Shaping a minibinder against an N-acetyltransferase domain

The binder covers a largely acidic surface on its target, an N-acetyltransferase domain-containing protein. A short target helix offers exposed valines, with glutamates and aspartates scattered around them and across the neighbouring loops and strands.

Target sequence: MITYEWRGRFENVEVNVLHAEGFDHPVLDRDDWWAQVNRHSLGWVCARQDDELVGFVNVAWDGACHAFVLDTLVTSAVRRRGVGRQLIVHATEHARAAGCEWLHVDFDPHLRPFYFDSCGFRPTDAGLIALR

Starting binder, 93 residues: SSGSSEELSKEELEKKAKELDAVLDEIAKMMIEQIINAKIGDSEEAKKRAIKVVKKNYKDRKEALKEALERAIKEDLPLEQKLQILENAKRGQ

Computed backbone of the complex, before any changes:
């Protein structure tokens, strides 16, 4: 059984592992996830199976009307079991409850079926400028 | 003696799957070593939970790779597309 907790407690190594697997890079020795989300995010969702962190989403915001999905992470062991969609469902519900008018996301094209078809995001134009 | 085109393709798929299986083992080992040696100050319990996630994830990818090999052998597809099926399974797609 997978449980979902808005603003759930986690330790940085748990997210570091998910990020490394999700983006195919070494496990980074990053110690600021907890501090970063507590300082800058509306919240986050922890998905746990048997006390193990198997999914994570960070929800940044402007303090008012706009929330932003960042770092949707799901281990491959539980992919295709709807964990990613459920992370977004919880993010959406809590952003709505916080008074946000819009939940935003940007993503690589191969994720269109996930975000548009499975999660229901409405397509729009967006842009990125690389800052390094 | 040479095998048939179908037998050579099967052998090439099996060789590739074995190579990808070994790569998955090495990645999991590397990730576990990085967790054990990390200086991030997390609790030993959190490190243990993270290691369990890595082990489950790469066990699942190895199982998916085995299933993908069986499917690729049976499919009527060009070899390059069959090899891509294996690569996708290795990545956890």

Nothing here is measured in a laboratory; all structures and effects on binding are computed.

The starting binder lays its first two helices and their connecting loop around target Val13 and Val17. Each candidate makes one or more substitutions in the current lead, the best binder so far, which at first is the starting design.

What does I40G do in the binder's connecting loop?

Prediction: Predicted binding is stronger, and this candidate becomes the current lead. Binder Ile40 rests against target Asp31, whereas Gly40 makes a backbone hydrogen bond to target Asp29. A hydrophobic side chain probably gains little beside an aspartate, and glycine's flexibility may let the backbone reach a polar partner.

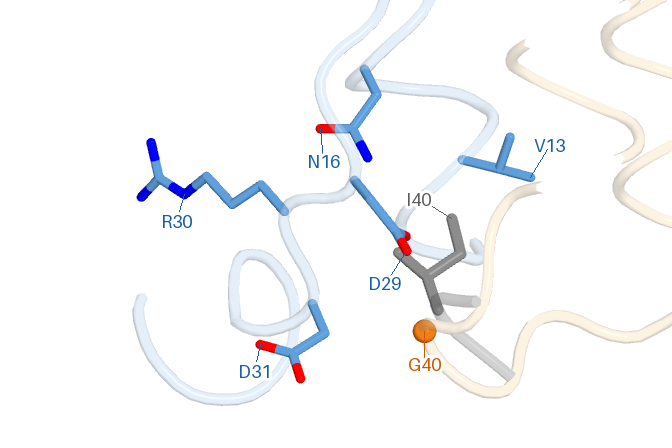
I40G near target Asp29 and Asp31, with the old side chain gray, the new residue orange and target residues blue. Dashes in these pictures mark polar contacts in a single prediction; only those that persist from model to model count as bonds in the text.

How does R61I, in the second helix, affect binding?

Prediction: The candidate is a far poorer predicted binder. Binder Arg61 forms a salt bridge with target Glu21 and a hydrogen bond with target Ser76. An isoleucine side chain can supply neither, which likely explains why no reliable complex emerges.

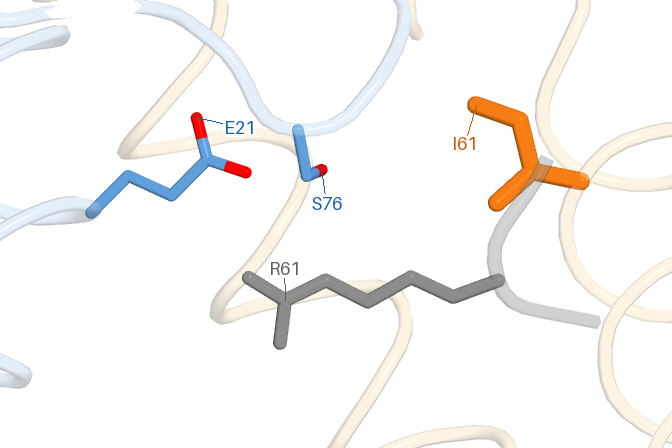
R61I laid onto the lead's pose, beside target Glu21 and Ser76.

What follows from pairing S43R in the loop with K56Y in the second helix?

Prediction: Predicted binding is much weaker. In the lead, binder Ser43 hydrogen-bonds to target Glu11 through both backbone and side chain, and binder Lys56 forms salt bridges with target Asp50 and Glu52. The candidate's placement is uncertain. Arginine may crowd the loop and tyrosine gives up a positive charge, but their effects cannot be separated.

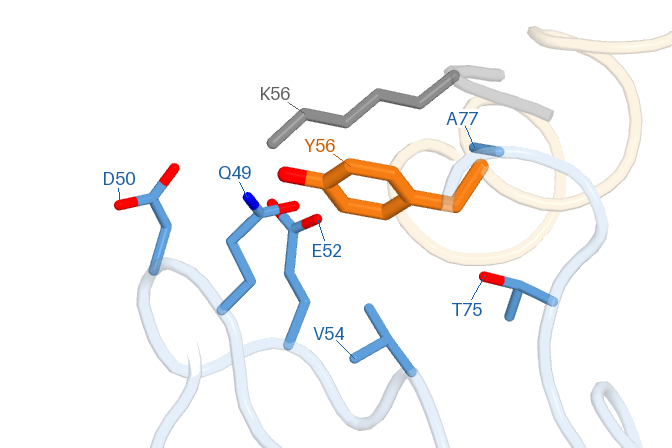
K56Y laid onto the lead's pose, near target Asp50 and Glu52.

What happens when R49E reverses a charge in the second helix?

Prediction: The substitution is predicted to be very harmful. Binder Arg49 pairs with target Glu14 and lies against target Asp51, although target Arg48 is also close. With glutamate, the binder finds no dependable position. Repulsion from the two acids plausibly outweighs any attraction to the target's arginine.

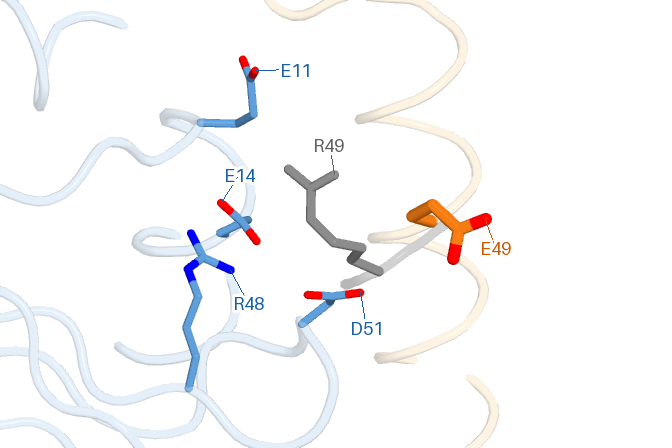
R49E among target Glu11, Glu14, Arg48 and Asp51.

How do Q34D in the first helix and D42N in the loop fare together?

Prediction: This is a better predicted binder, and both substitutions pass into the current lead. Binder Asp34 keeps the glutamine's contacts with target Pro26 and Val27 and adds a hydrogen bond to target His25. Binder Asn42 still bonds to the backbone of target Val13, loses the bond to target Asn12, and removes a negative charge near target Glu11 and Asp29. Binder Met30 and Met31 also gain contact with target His25. Either substitution could account for the gain.

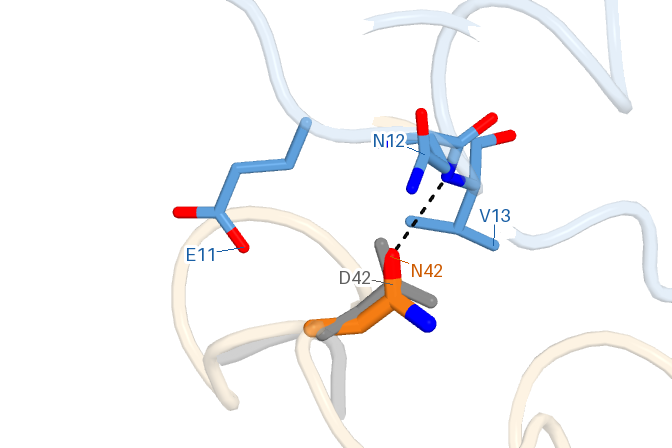
D42N beside target Glu11, Asn12 and Val13.

What comes of D25E and M30K in the first helix with A50L in the second?

Prediction: Predicted binding is far weaker. The binder sits differently: Lys30 lacks the methionine's contact with target His25, and Leu50 touches only target Val17, where alanine touches target Val13 too. Binder position 25 has no lasting contact in either form. Leucine may be too large for this close approach, though M30K could also contribute.

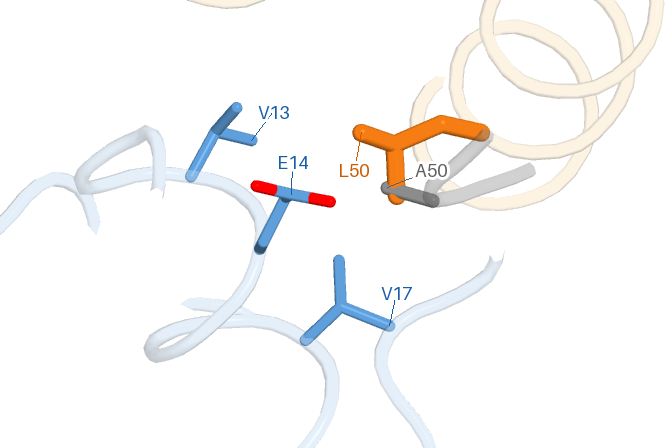
A50L with target Val13, Glu14 and Val17.

Suppose the first two helices receive M30I, M31I and V54F. What results?

Prediction: The result is a much poorer predicted binder. In the lead, binder Met30 lies against target His25, binder Met31 against target Asp24, His25 and Val27, and binder Val54 against target Val17. The candidate cannot be placed reliably. All the replacements are hydrophobic, so the trouble may be shape: isoleucine is less pliable than methionine, and phenylalanine is bulkier than valine.

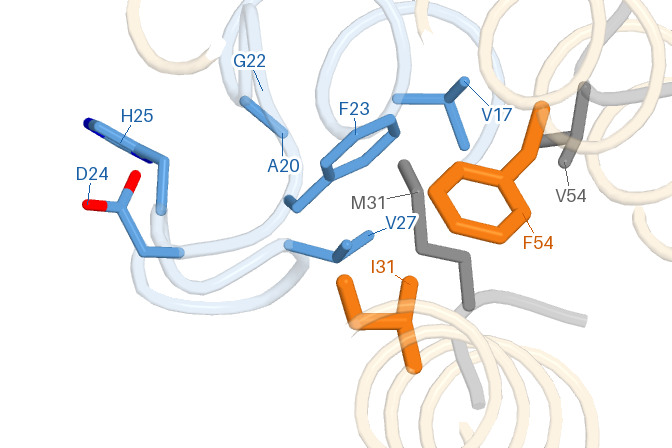
M31I and V54F near target Val17, Asp24, His25 and Val27.

What is the effect of A38Y in the loop, with R49N and V54W in the second helix?

Prediction: Together they are predicted to be very harmful. Binder Ala38 only grazes target Val13 and Asp29, while binder Arg49 pairs with target Glu14 and binder Val54 meets target Val17. No trustworthy arrangement appears for the candidate. The lost charge or either large ring could be responsible.

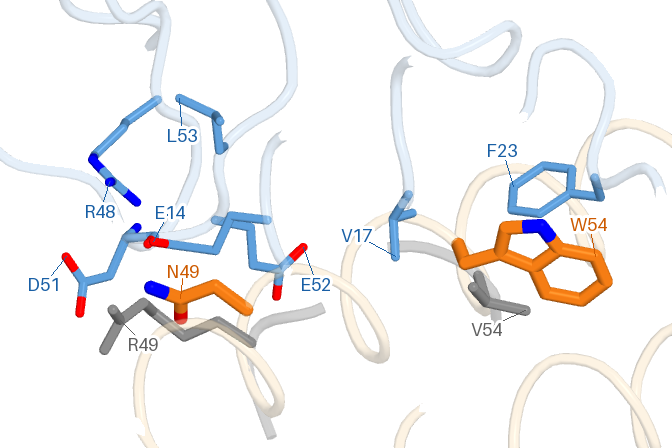
R49N and V54W laid onto the lead's pose, near target Glu14, Val17 and Asp51.

How does the binder respond to A50L, K52N and K56I, all in the second helix?

Prediction: Its predicted binding is much weaker. The binder shifts, and Leu50 meets target Leu42 and Trp61 instead of Val13 and Val17. Binder positions 52 and 56 lose their hold on target Glu52, and the salt bridge to target Asp50 goes too. Added bulk and lost positive charge may both disfavor the original site.

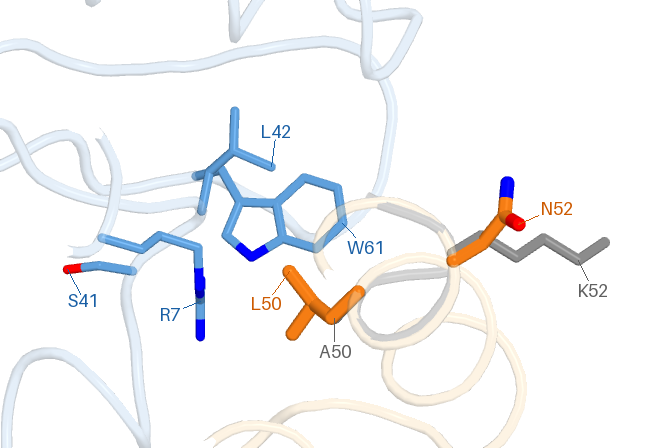
A50L and K52N, with the lead laid onto the candidate's pose, near target Leu42 and Trp61.

What do I35F in the first helix and S43D in the loop bring?

Prediction: They make a far poorer predicted binder. Binder Ile35 sits against target Val13 and Val17, and binder Ser43 bonds to target Glu11. How the candidate would dock is unclear. Phenylalanine may overfill the space by the valines, while aspartate would face a like charge.

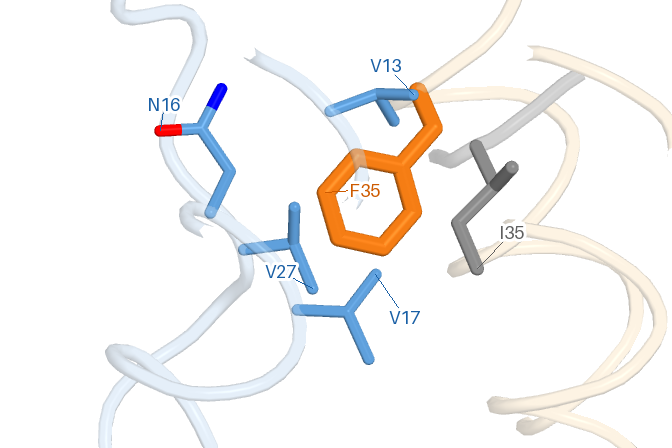
I35F beside target Val13, Asn16, Val17 and Val27.

What does N57L change in the second helix?

Prediction: Predicted binding is far weaker. Binder Asn57 hydrogen-bonds to target Ser76; leucine instead leans on target Glu21. Binder Lys90 gains a salt bridge to target Asp24, but binder Met30 and Met31 lose contacts around target His25. Since the two side chains are of similar size, this site appears to need a polar group.

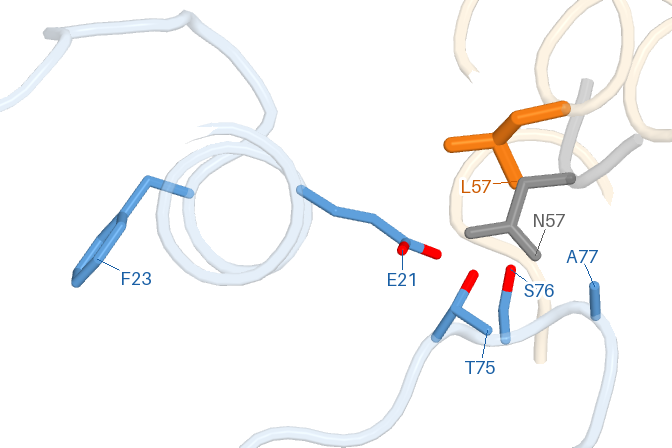
N57L among target Glu21, Thr75 and Ser76.

Where does a candidate with V23K in the first helix, N42D in the loop and D60N in the second helix rank?

Prediction: It is a better predicted binder and takes over as the current lead. Binder Asn60 stays against target Ala77 and adds hydrogen bonds to the side chain and backbone of target Ser76. Binder Asp42 regains the bond to target Asn12's backbone, despite nearby target Glu11. Binder Lys23 just brushes target Asp24, where valine has no lasting contact.

The first helix also adjusts: its Ile27 and Met31 gain contact with target Pro26 and its Asp34 with target Leu28, while Met31 leaves its earlier partners. The new hydrogen bonds are a plausible cause of the gain, but no substitution is tested alone.

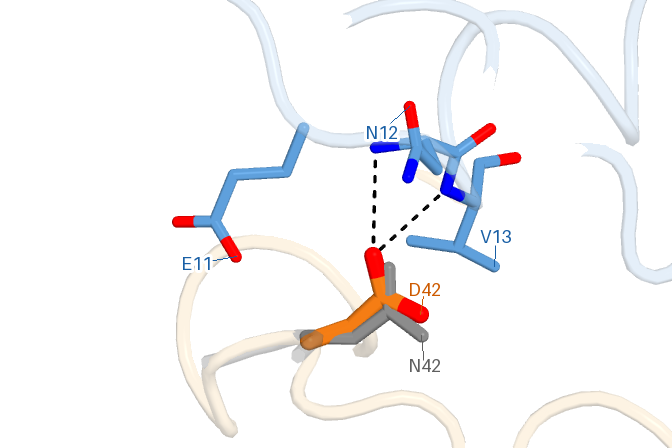
N42D next to target Glu11, Asn12 and Val13.

What difference does K90R make in the third helix?

Prediction: It is predicted to be harmless, ranking about level with the current lead, which keeps Lys90. Both side chains form a salt bridge with target Asp24, suggesting that either positive group serves.

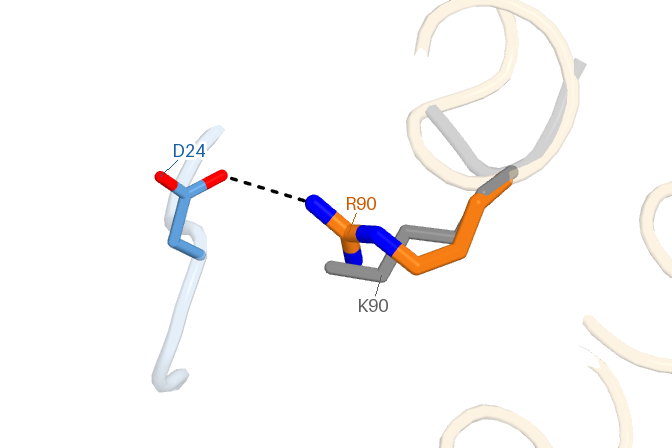
K90R with target Asp24.

How do I27V in the first helix, A50L in the second and Q93D at the binder's tail combine?

Prediction: The combination is predicted to be very harmful. In the lead, Ile27 contacts target Asp24 and Pro26, Ala50 meets target Val13, and Gln93 skims target Arg79. The candidate has no well-defined placement. Leucine at position 50 is again a suspect, although shortening Ile27 may also cost packing.

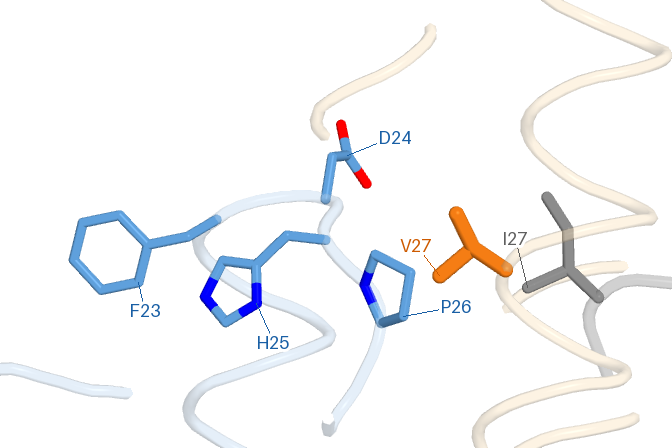
I27V near target Phe23, Asp24, His25 and Pro26.

What happens with D42I alone in the loop?

Prediction: Predicted binding is much weaker. Binder Asp42 hydrogen-bonds to the backbone of target Asn12 and Val13, at the start of the target helix. With isoleucine, no convincing complex forms. Those bonds seem to matter more than relief from the repulsion of target Glu11.

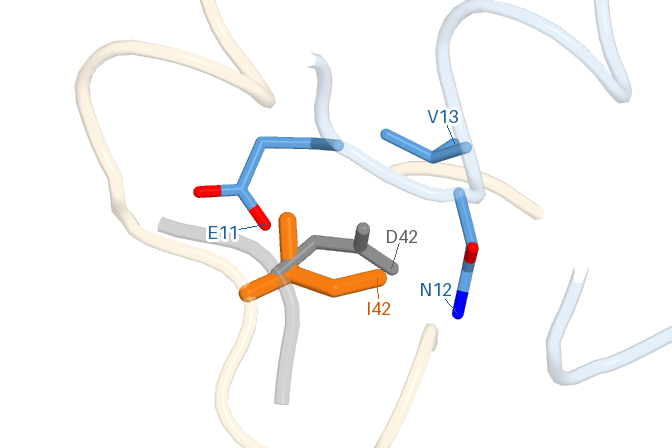
D42I beside target Glu11, Asn12 and Val13.

What about K15A in the first helix, A38S in the loop and R49A in the second helix?

Prediction: This candidate is a far poorer predicted binder. Binder positions 15 and 38 make no persistent target contact before or after. Binder Ala49 loses the arginine's links to target Glu14 and Asp51; binder Ser43 also lets go of target Glu11, and binder Ala46 of target Glu14. The missing arginine is the likeliest cause, consistent with the other candidates that replace it.

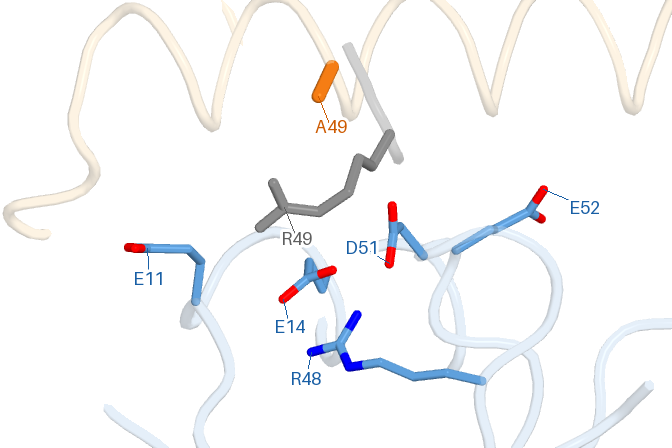
R49A among target Glu11, Glu14, Arg48 and Asp51.

How does D42L fare in the loop?

Prediction: Leucine is predicted to be very harmful. Its side chain cannot reproduce binder Asp42's bonds to the backbone of target Asn12 and Val13, and the binder's position becomes uncertain. Leucine and isoleucine branch differently yet fare alike, which points to lost hydrogen bonding more than to shape.

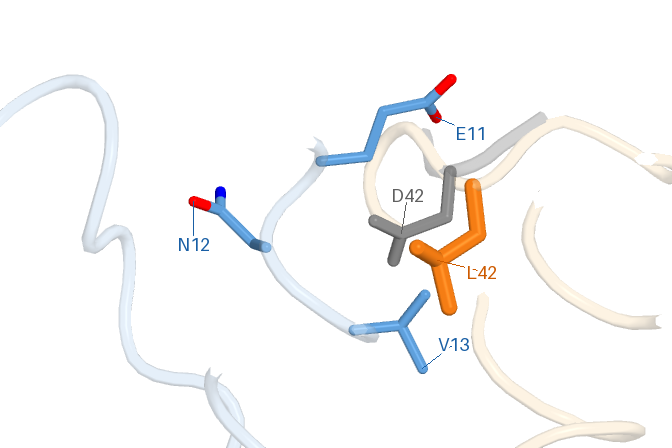
D42L laid onto the lead's pose, by target Glu11, Asn12 and Val13.

What results from D34G in the first helix together with S43E in the loop?

Prediction: Predicted binding is far weaker. Binder Gly34 loses the aspartate's packing and hydrogen bond with target Leu28. Binder Glu43 scarcely reaches target Glu11, to which serine bonds, and binder Gly92 loses its backbone bond to target Arg79. Glycine may loosen the helix and glutamate may be repelled, in unknown proportion.

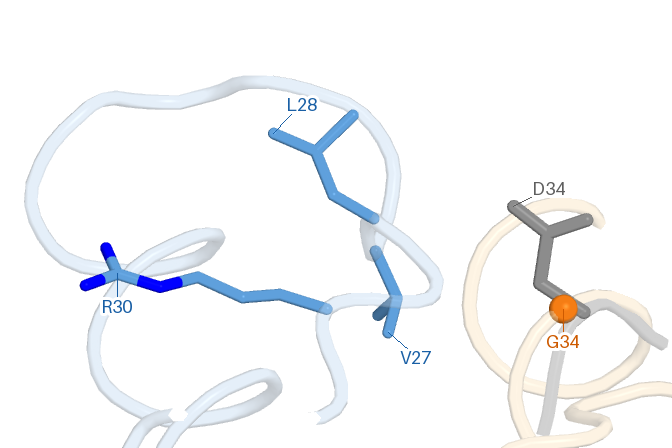
D34G near target Val27, Leu28 and Arg30.

What do K47Y and A50I do in the second helix?

Prediction: They give a much poorer predicted binder. Binder Lys47 lightly touches target Val13, and binder Ala50 sits against it. The candidate yields no dependable complex. Crowding at position 50 would fit this result and those with leucine, though other substitutions accompany every case.

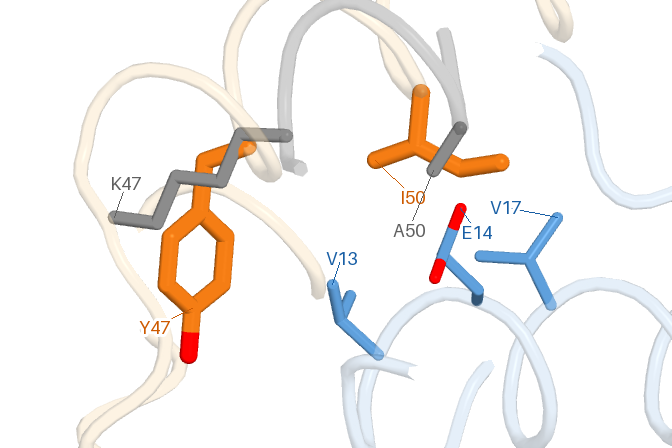
A50I and K47Y beside target Val13, Glu14 and Val17.

The best design overall is the lead formed by V23K, N42D and D60N. It differs from the start by V23K, Q34D, I40G and D60N, since position 42 returns to aspartate. It is a far better predicted binder than the start, and its interface is modelled with confidence.

Final sequence: SSGSSEELSKEELEKKAKELDAKLDEIAKMMIEDIINAKGGDSEEAKKRAIKVVKKNYKNRKEALKEALERAIKEDLPLEQKLQILENAKRGQ

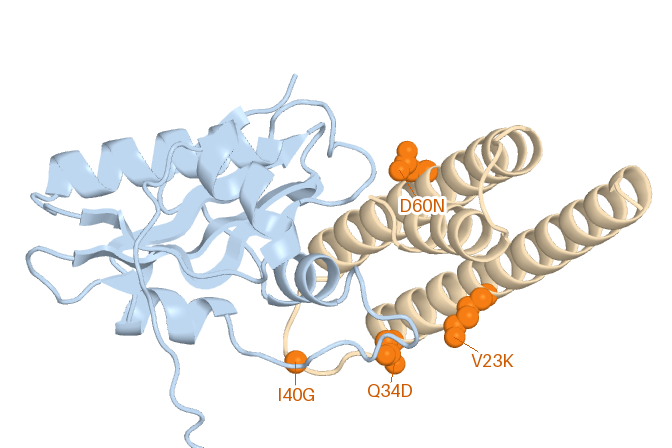
The whole final complex, with the target pale blue, the binder pale orange and side chains that differ from the start as orange spheres.

Against this target, the predictions favor a compact hydrophobic centre: binder Ile35, Ala50 and Val54 over target Val13 and Val17, with binder Ile27 and Met31 against target Pro26. Around it they favor positive side chains facing acids: binder Arg49 with target Glu14, Lys56 with target Glu52, Arg61 with target Glu21, and lysine or arginine at position 90 with target Asp24.

They also favor small hydrogen-bonding side chains: aspartate or asparagine at binder position 42 for the backbone at the start of the target helix, Ser43 for target Glu11, Asp34 for the backbone of target Leu28, and Asn57 and Asn60 for target Ser76. Glycine suits binder position 40 better than isoleucine.

The clearest things to avoid, each predicted from single substitutions, are hydrophobic residues at binder positions 42, 57 and 61 and a negative charge at 49. Larger side chains at 35, 43, 50 and 54, and loss of the charge at 56, also look unfavorable, though that evidence comes only from combined substitutions.